The site on this target, a DUF3850 domain-containing protein from an unclassified Cornellvirus, mixes greasy side chains with acidic and polar ones across several strands and a short helix. A binder has to shield the hydrocarbon from water without burying a charge that has no partner. The binder here is a nanobody, numbered sequentially along its chain, as is the target.

Target sequence, possibly one domain of the protein: MQMTRELKIYPEYFYGVVTGVKKAELRRTDDRTFNTGDLLVLHECTDGKYTGQQIAARITDVSDVTQFVGKPMALLSFELCD

Starting nanobody: QVQLQESGGGSVQAGGSLTLSCAASGYTDGILVMGWFRQAPGKENEGVAAIIFGIDLITYADSVKGRFTISRDNAKDTVYLRMNSLKPEDTAIYYCASLARDKRTGKTTIYWGQGTQVTVSS

Backbone model:
Amino acid sequence: MQMTRELKIYPEYFYGVVTGVKKAELRRTDDRTFNTGDLLVLHECTDGKYTGQQIAARITDVSDVTQFVGKPMALLSFELCD
Amino acid sequence: QVQLQESGGGSVQAGGSLTLSCAASGYTDGILVMGWFRQAPGKENEGVAAIIFGIDLITYADSVKGRFTISRDNAKDTVYLRMNSLKPEDTAIYYCASLARDKRTGKTTIYWGQGTQVTVSS
């Protein structure tokens, strides 16, 4: 079953995703799991407030980086949805 | 597949400095993370510093923050670990490691260098 994950993202990183420059996101995994094929909906947010901008991306790879960063985290590679 | 070659290890007095290098070759397009681990005699392997490609994030173990600096040369596929204010407890075999995609399978795997000895005497 494919999941949709709603995530907040700061405006500077949101811009990178929209322009295609930013193709990955680092997220904690101690309270959730991410899987290849999941849909990410990234909501632009600053100071706890949504700007109203959002973008959808498909996870193409989930890489456990816990050994490198010393806490439960995954690097999520993704590509934009049309 | 990606291949990793360390250099720069050696012996130094406490308070001294060393810089380690790790050159990546082979299938480098699949690299996601490069970093350094170390293993002292009788201790478990521990992460020291890493660069997460794609998001340009750098992380350090608490024990080396403020003393060690990791950097990357994109043109050479090389990462460096600049180690300042070295202490005897930094004595270990230092391994370069990369989290990278296997070219044939696409699965991510950790690839290891051969290790380089760092010895810090009092």

All structures, and all verdicts on whether a change helps, harms or preserves binding, come from computation rather than measurement.

In the starting model, the nanobody's Val33, Phe37, Ala50, Ala97, Leu99 and Ile110 surround the target's helical Phe68. CDR2 reaches the target's Ala24, Leu26, Val69 and Leu75, and Arg101 of CDR3 pairs with the target's Asp61. This design is the first lead.

## Variant 1: position 97

Changing alanine 97 to leucine in CDR3 is predicted to impair binding severely. Ala97 lies against the target's Phe68, whereas the leucine variant yields no reliable complex. A likely explanation is that the longer, branched side chain takes space the ring needs. The starting design remains the lead.

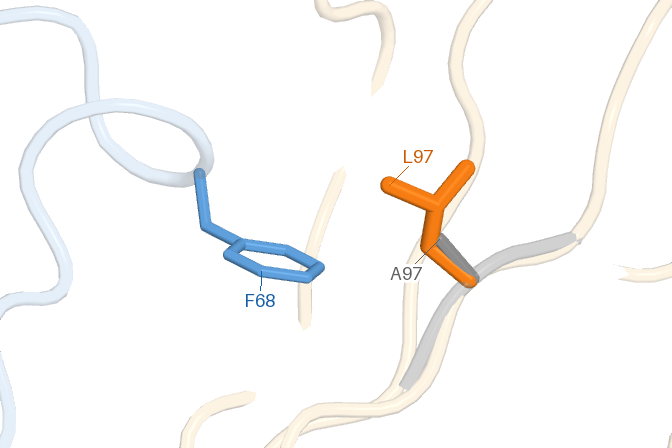
Alanine 97 to leucine, overlaid on the earlier design's pose near the target's Phe68, with the old side chain gray, the new one orange and target residues blue. Throughout, dashed lines are the polar contacts of just the one model drawn; the discussion ignores those that don't recur across predictions.

## Variant 2: position 55

With isoleucine 55 changed to valine in CDR2, the design ranks better and becomes the current lead. Isoleucine contacts the target's Ala24, Leu26 and Leu75; valine keeps Ala24 and Leu75 but exchanges Leu26 for Glu25. Elsewhere, the binder's Leu99 gains the target's Val65, and its Phe37 loses the target's Gln67. Being one carbon smaller may let valine sit more comfortably against the strands.

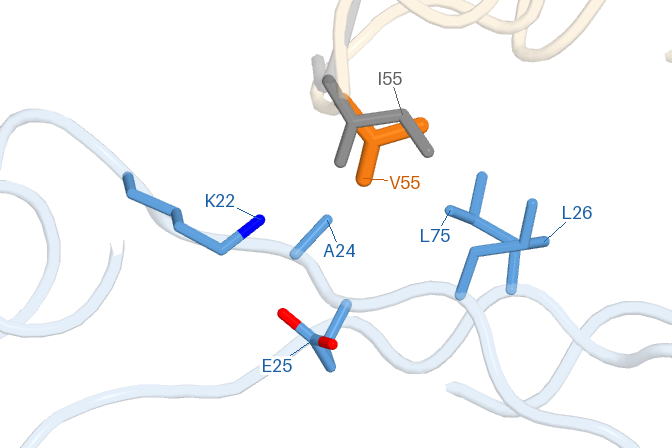
Isoleucine 55 to valine, with the target's Lys22, Ala24, Glu25, Leu26 and Leu75.

## Variant 3: position 108

For threonine 108 to lysine in CDR3, the predicted effect is positive. Threonine only grazes the target's Ser63. Lysine lies along that serine and hydrogen-bonds to it, while also forming a salt bridge with the target's Asp61 and a hydrogen bond to the backbone of its Val62. Length and positive charge appear to suit this polar stretch. The two side effects of the previous change, at binder positions 37 and 99, reverse. Lys108 is carried forward.

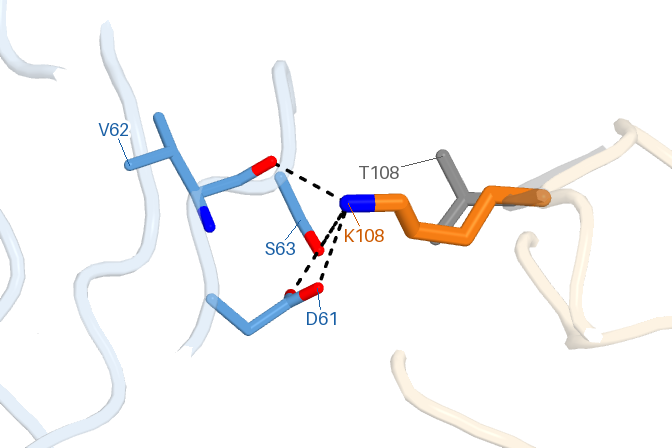
Threonine 108 to lysine, with the target's Asp61, Val62 and Ser63.

## Variant 4: positions 35, 98 and 110

Glycine 35 to aspartate, serine 98 to proline and isoleucine 110 to threonine together rank far worse and are dropped. In the current lead, Gly35 and Ser98 skim the target's Phe68, and Ile110 contacts its Gln67 and Phe68. The variant has no dependable binding pose. Charge beside the ring, a constrained backbone and reduced hydrophobic cover could each contribute.

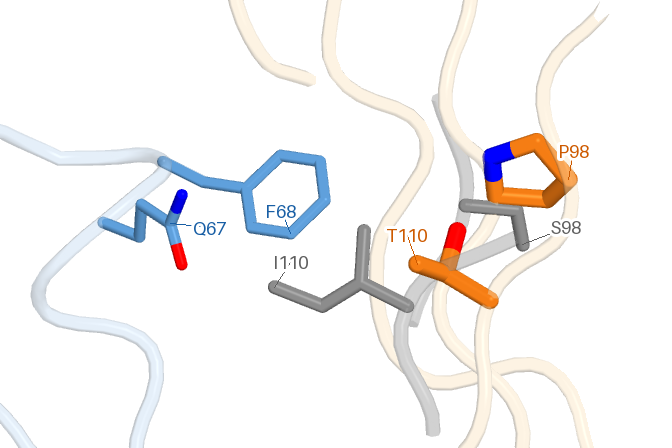
Isoleucine 110 to threonine and serine 98 to proline, overlaid on the earlier pose with the target's Gln67 and Phe68.

## Variant 5: position 52

Isoleucine 52 to tryptophan, in CDR2, has a strongly negative predicted effect. Ile52 rests on the target's Leu26 and Leu75, and with tryptophan the complex cannot be modelled with confidence. The broad, rigid indole is probably the wrong shape for this spot, despite being hydrophobic. Isoleucine stays.

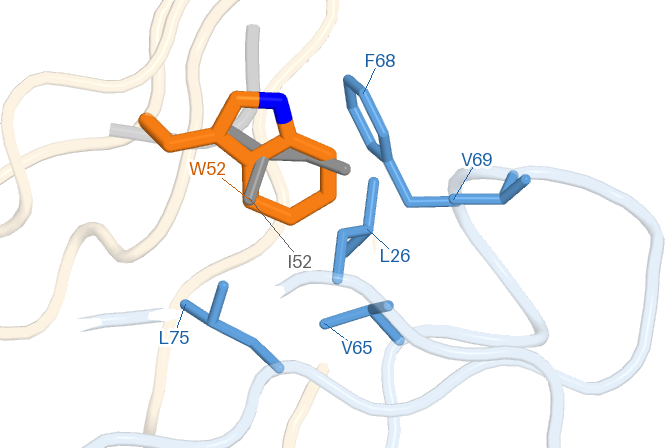
Isoleucine 52 to tryptophan, with the target's Leu26, Val65, Phe68, Val69 and Leu75.

## Variant 6: positions 50, 57 and 99

This variant combines alanine 50 to lysine, leucine 57 to asparagine and leucine 99 to isoleucine, and ranks far worse. The binder's Ala50 and Leu99 normally meet the target's Phe68, and its Leu57 meets the target's Leu26. No trustworthy arrangement emerges. Putting charged or polar groups at these greasy contacts is a plausible cause, though the changes cannot be judged separately. None is kept.

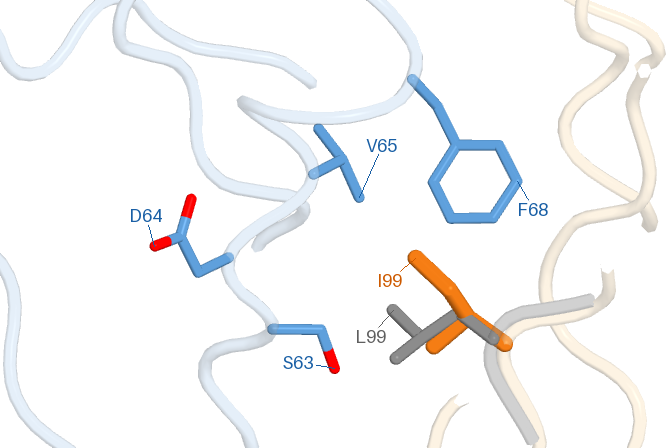
Leucine 99 to isoleucine, overlaid on the earlier pose with the target's Ser63, Asp64, Val65 and Phe68.

## Variant 7: positions 34, 55 and 101

Methionine 34 to arginine, valine 55 to histidine and arginine 101 to serine are jointly predicted to impair binding greatly, so the current lead stands. Met34 has no consistent target contact, but Val55 touches the target's Ala24, Glu25 and Leu75, and Arg101 pairs with its Asp61. The variant's placement is uncertain. Serine cannot supply that salt bridge, and histidine may fit poorly in valine's place.

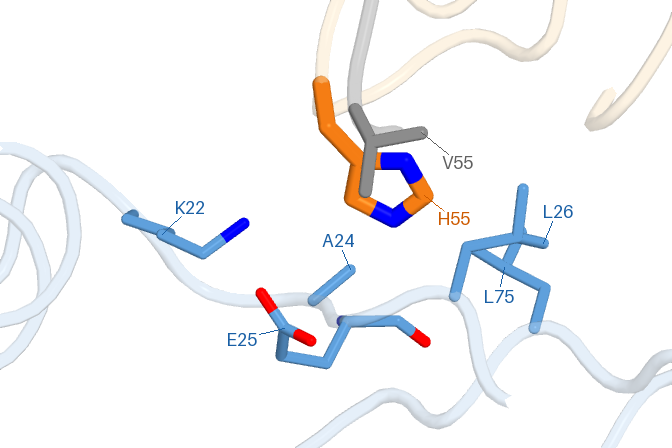
Valine 55 to histidine, overlaid on the earlier pose with the target's Lys22, Ala24, Glu25, Leu26 and Leu75.

## Variant 8: position 52

Changing isoleucine 52 to alanine ranks far worse and is discarded. Again there is no reliable complex. A methyl group probably cannot cover the target's Leu26 and Leu75 as isoleucine does. Taken with the tryptophan result, this suggests a need for a hydrophobic side chain of intermediate size.

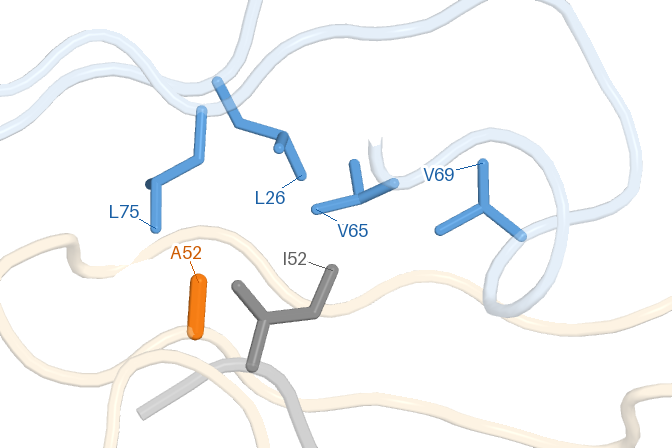
Isoleucine 52 to alanine, with the target's Leu26, Val65, Val69 and Leu75.

## Variant 9: positions 35 and 101

The predicted effect of glycine 35 to tyrosine plus arginine 101 to tyrosine is strongly negative, and neither is retained. The current lead has Gly35 just beside the target's Phe68 and Arg101 paired with its Asp61; the variant finds no convincing pose. Crowding at the first position, lost charge at the second, or both could be responsible.

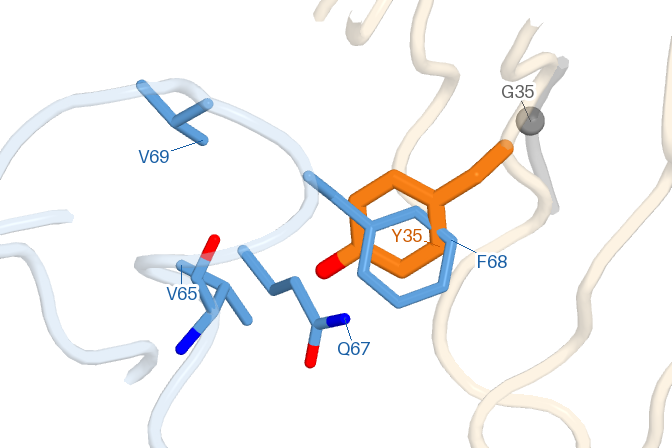
Glycine 35 to tyrosine, overlaid on the earlier pose with the target's Val65, Gln67, Phe68 and Val69.

## Variant 10: positions 57 and 101

Leucine 57 to phenylalanine with arginine 101 to lysine is predicted to improve binding, making this the current lead. Phe57 keeps the target's Leu26 and adds its Val69. Lys101 preserves the salt bridge to the target's Asp61 and also lies against that residue. The binder's Leu32 gains the target's Leu75, its Val33 and Ile52 gain the target's Val65, and its Ile110 loses the target's Gln67. Wider hydrophobic coverage with the charge conserved may explain the gain, which belongs to the pair.

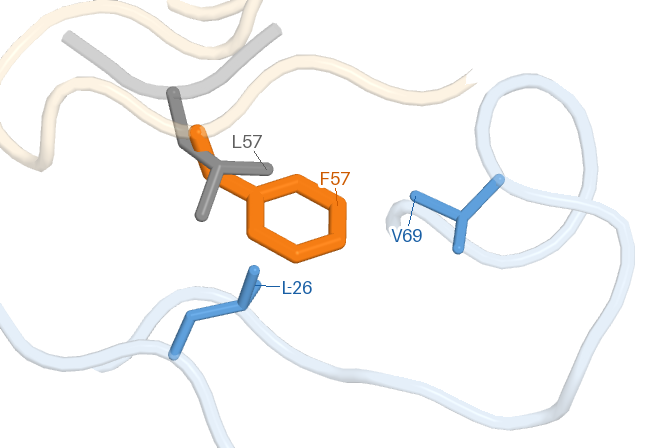
Leucine 57 to phenylalanine, with the target's Leu26 and Val69.

## Variant 11: position 34

Methionine 34 to threonine, in CDR1, leaves the ranking essentially level. Both residues make only glancing contact with the target's Phe68, so this side chain seems to contribute little directly. The current lead keeps methionine.

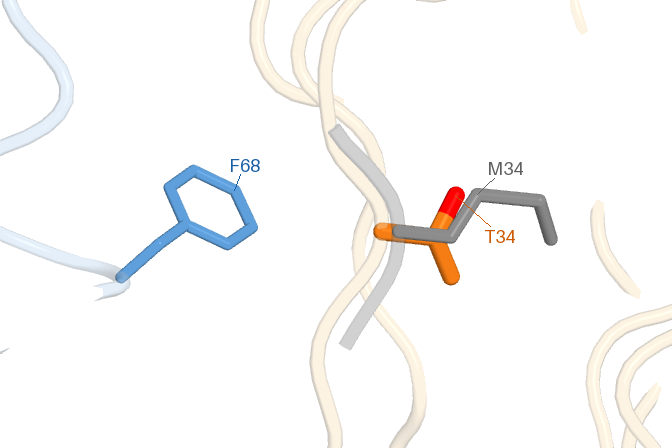
Methionine 34 to threonine, with the target's Phe68.

## Variant 12: positions 30, 54 and 110

Together, glycine 30 to lysine, glycine 54 to proline and isoleucine 110 to valine rank better, and all are carried forward. Position 30 has no persistent target contact before or after. Pro54 reaches the target's Leu75, which glycine did not, and Val110 maintains contact with the target's Phe68. The binder's Val33 loses the target's Val65, and its Phe57 loses the target's Val69. Proline may add hydrophobic surface and stiffen CDR2, but its share is not isolated.

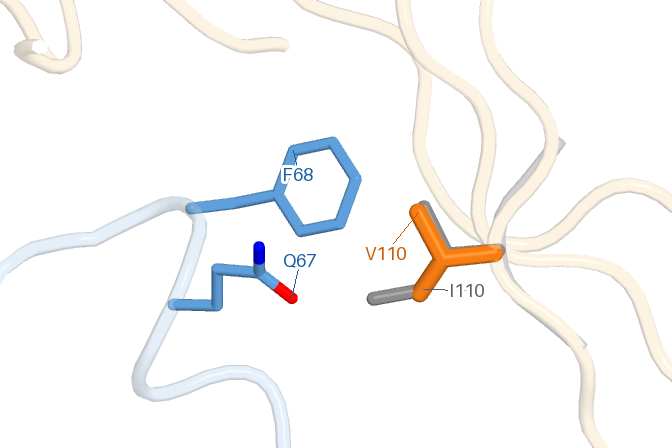
Isoleucine 110 to valine, with the target's Gln67 and Phe68.

## Variant 13: positions 33, 54 and 99

Valine 33 to leucine, proline 54 to valine and leucine 99 to threonine have a negative predicted effect as a group and are set aside. Leu33 adds the target's Val65 to its Phe68 contact, Val54 still meets the target's Leu75, and the binder's Phe57 regains the target's Val69. Thr99, however, scarcely reaches Phe68. Thinner cover on that ring, or the loss of proline's rigidity, may outweigh the added contacts.

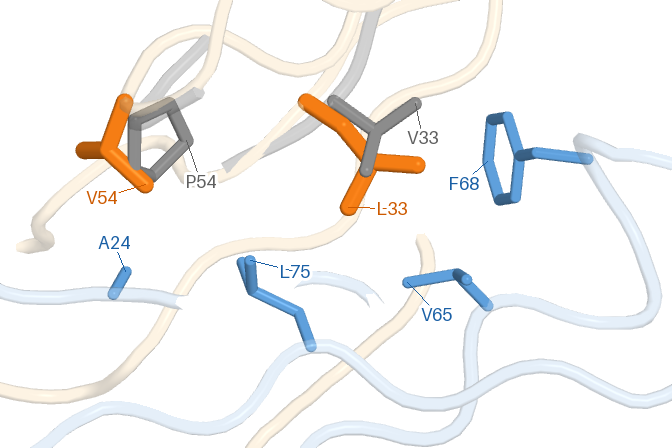
Valine 33 to leucine and proline 54 to valine, with the target's Ala24, Val65, Phe68 and Leu75.

## Variant 14: position 35

Glycine 35 to glutamate, in CDR1, ranks far worse. Glutamate presses on the target's Phe68, which glycine only brushes, but the binder's Phe37 and Ala50 lose that ring, and Phe37 also loses the target's Gln67. New contacts from the binder's Ile52 and Pro54, to the target's Val69 and Ala24 respectively, do not compensate. The side chain seems to displace the ring from its pocket while bringing charge into greasy surroundings. Glycine remains.

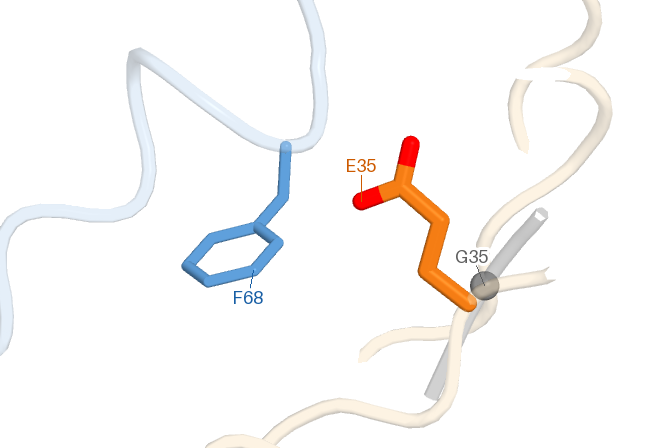
Glycine 35 to glutamate, with the target's Phe68.

## Variant 15: positions 55 and 110

Changing valine 55 to proline and valine 110 to isoleucine is predicted to impair binding sharply, and the current lead is unchanged. Pro55 gives up the target's Ala24, Glu25 and Leu75 for a faint touch on its Lys22, and the binder's Pro54 loses Leu75 too. Ile110 still meets the target's Phe68, as in earlier leads. Distortion of CDR2 by consecutive prolines is therefore the likelier cause, though it is not tested alone.

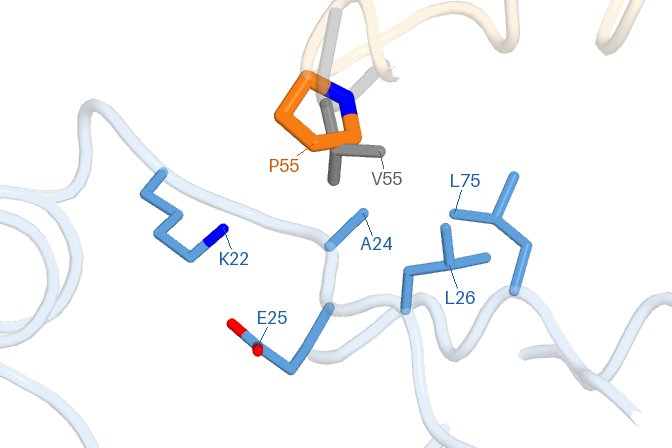
Valine 55 to proline, with the target's Lys22, Ala24, Glu25, Leu26 and Leu75.

## Variant 16: position 57

For phenylalanine 57 to lysine, the predicted effect is negative. Lysine still contacts the target's Leu26, but the binder's Ile52 loses the target's Val65. A flexible, charged chain probably covers this hydrophobic patch less well than a ring does. Phe57 is retained.

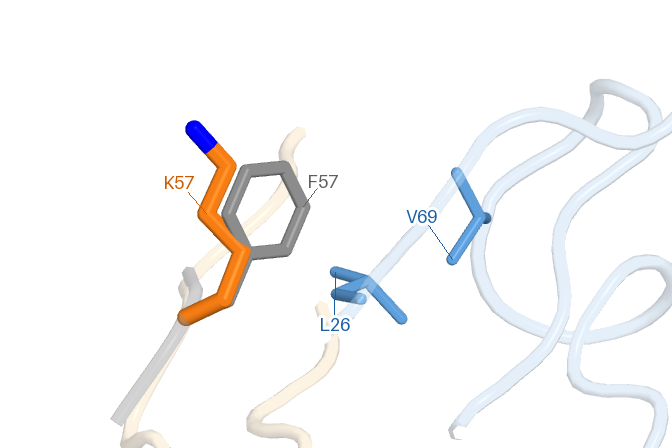
Phenylalanine 57 to lysine, with the target's Leu26 and Val69.

## Variant 17: positions 32, 35 and 55

The combination of leucine 32 to arginine, glycine 35 to leucine and valine 55 to leucine ranks far worse and is not adopted. In the current lead, Leu32 and Val55 both touch the target's Leu75, and Gly35 borders its Phe68. The variant gives no credible complex. Crowding at position 35 would fit the other variants there, but the new charge at 32 and reshaping at 55 may also matter.

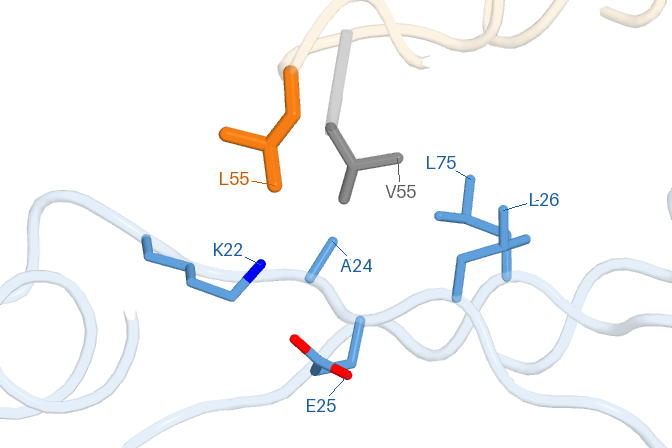
Valine 55 to leucine, overlaid on the earlier pose with the target's Lys22, Ala24, Glu25, Leu26 and Leu75.

## The resulting design

Variant 12 is the best overall, ranking far better than the start, with a confidently predicted interface. It differs from the start by Lys30, Pro54, Val55, Phe57, Lys101, Lys108 and Val110.

Final nanobody: QVQLQESGGGSVQAGGSLTLSCAASGYTDKILVMGWFRQAPGKENEGVAAIIFPVDFITYADSVKGRFTISRDNAKDTVYLRMNSLKPEDTAIYYCASLAKDKRTGKKTVYWGQGTQVTVSS

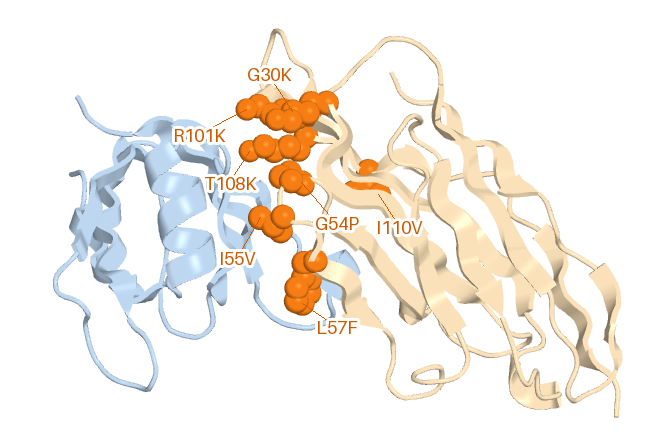
The whole final complex, with the target pale blue, the binder pale orange and side chains that differ from the start as orange spheres.

## What this target wants

The predictions favor a roomy hydrophobic pocket for the target's Phe68, lined by the binder's Val33, Phe37, Ala50, Ala97, Leu99 and Val110. Positions 35 and 97 are best left small: enlarging either alone is predicted to be very costly, and every variant that replaces Gly35 ranks far worse.

Over the target's Ala24, Leu26, Val65 and Leu75, they favor hydrophobic side chains of well-matched size: isoleucine at binder position 52 over alanine or tryptophan, valine at 55 over isoleucine, and phenylalanine at 57 over lysine. The binder's Leu32 and Pro54 add cover on the target's Leu75, and its Thr59 meets the target's Val69.

Positive charge is favored opposite the target's Asp61, supplied by the binder's Lys101 and Lys108, with the latter also hydrogen-bonding to the target's Val62 backbone. The predictions argue against crowding the Phe68 pocket, putting charge on the greasy contacts, or pairing Pro54 with a second proline at 55.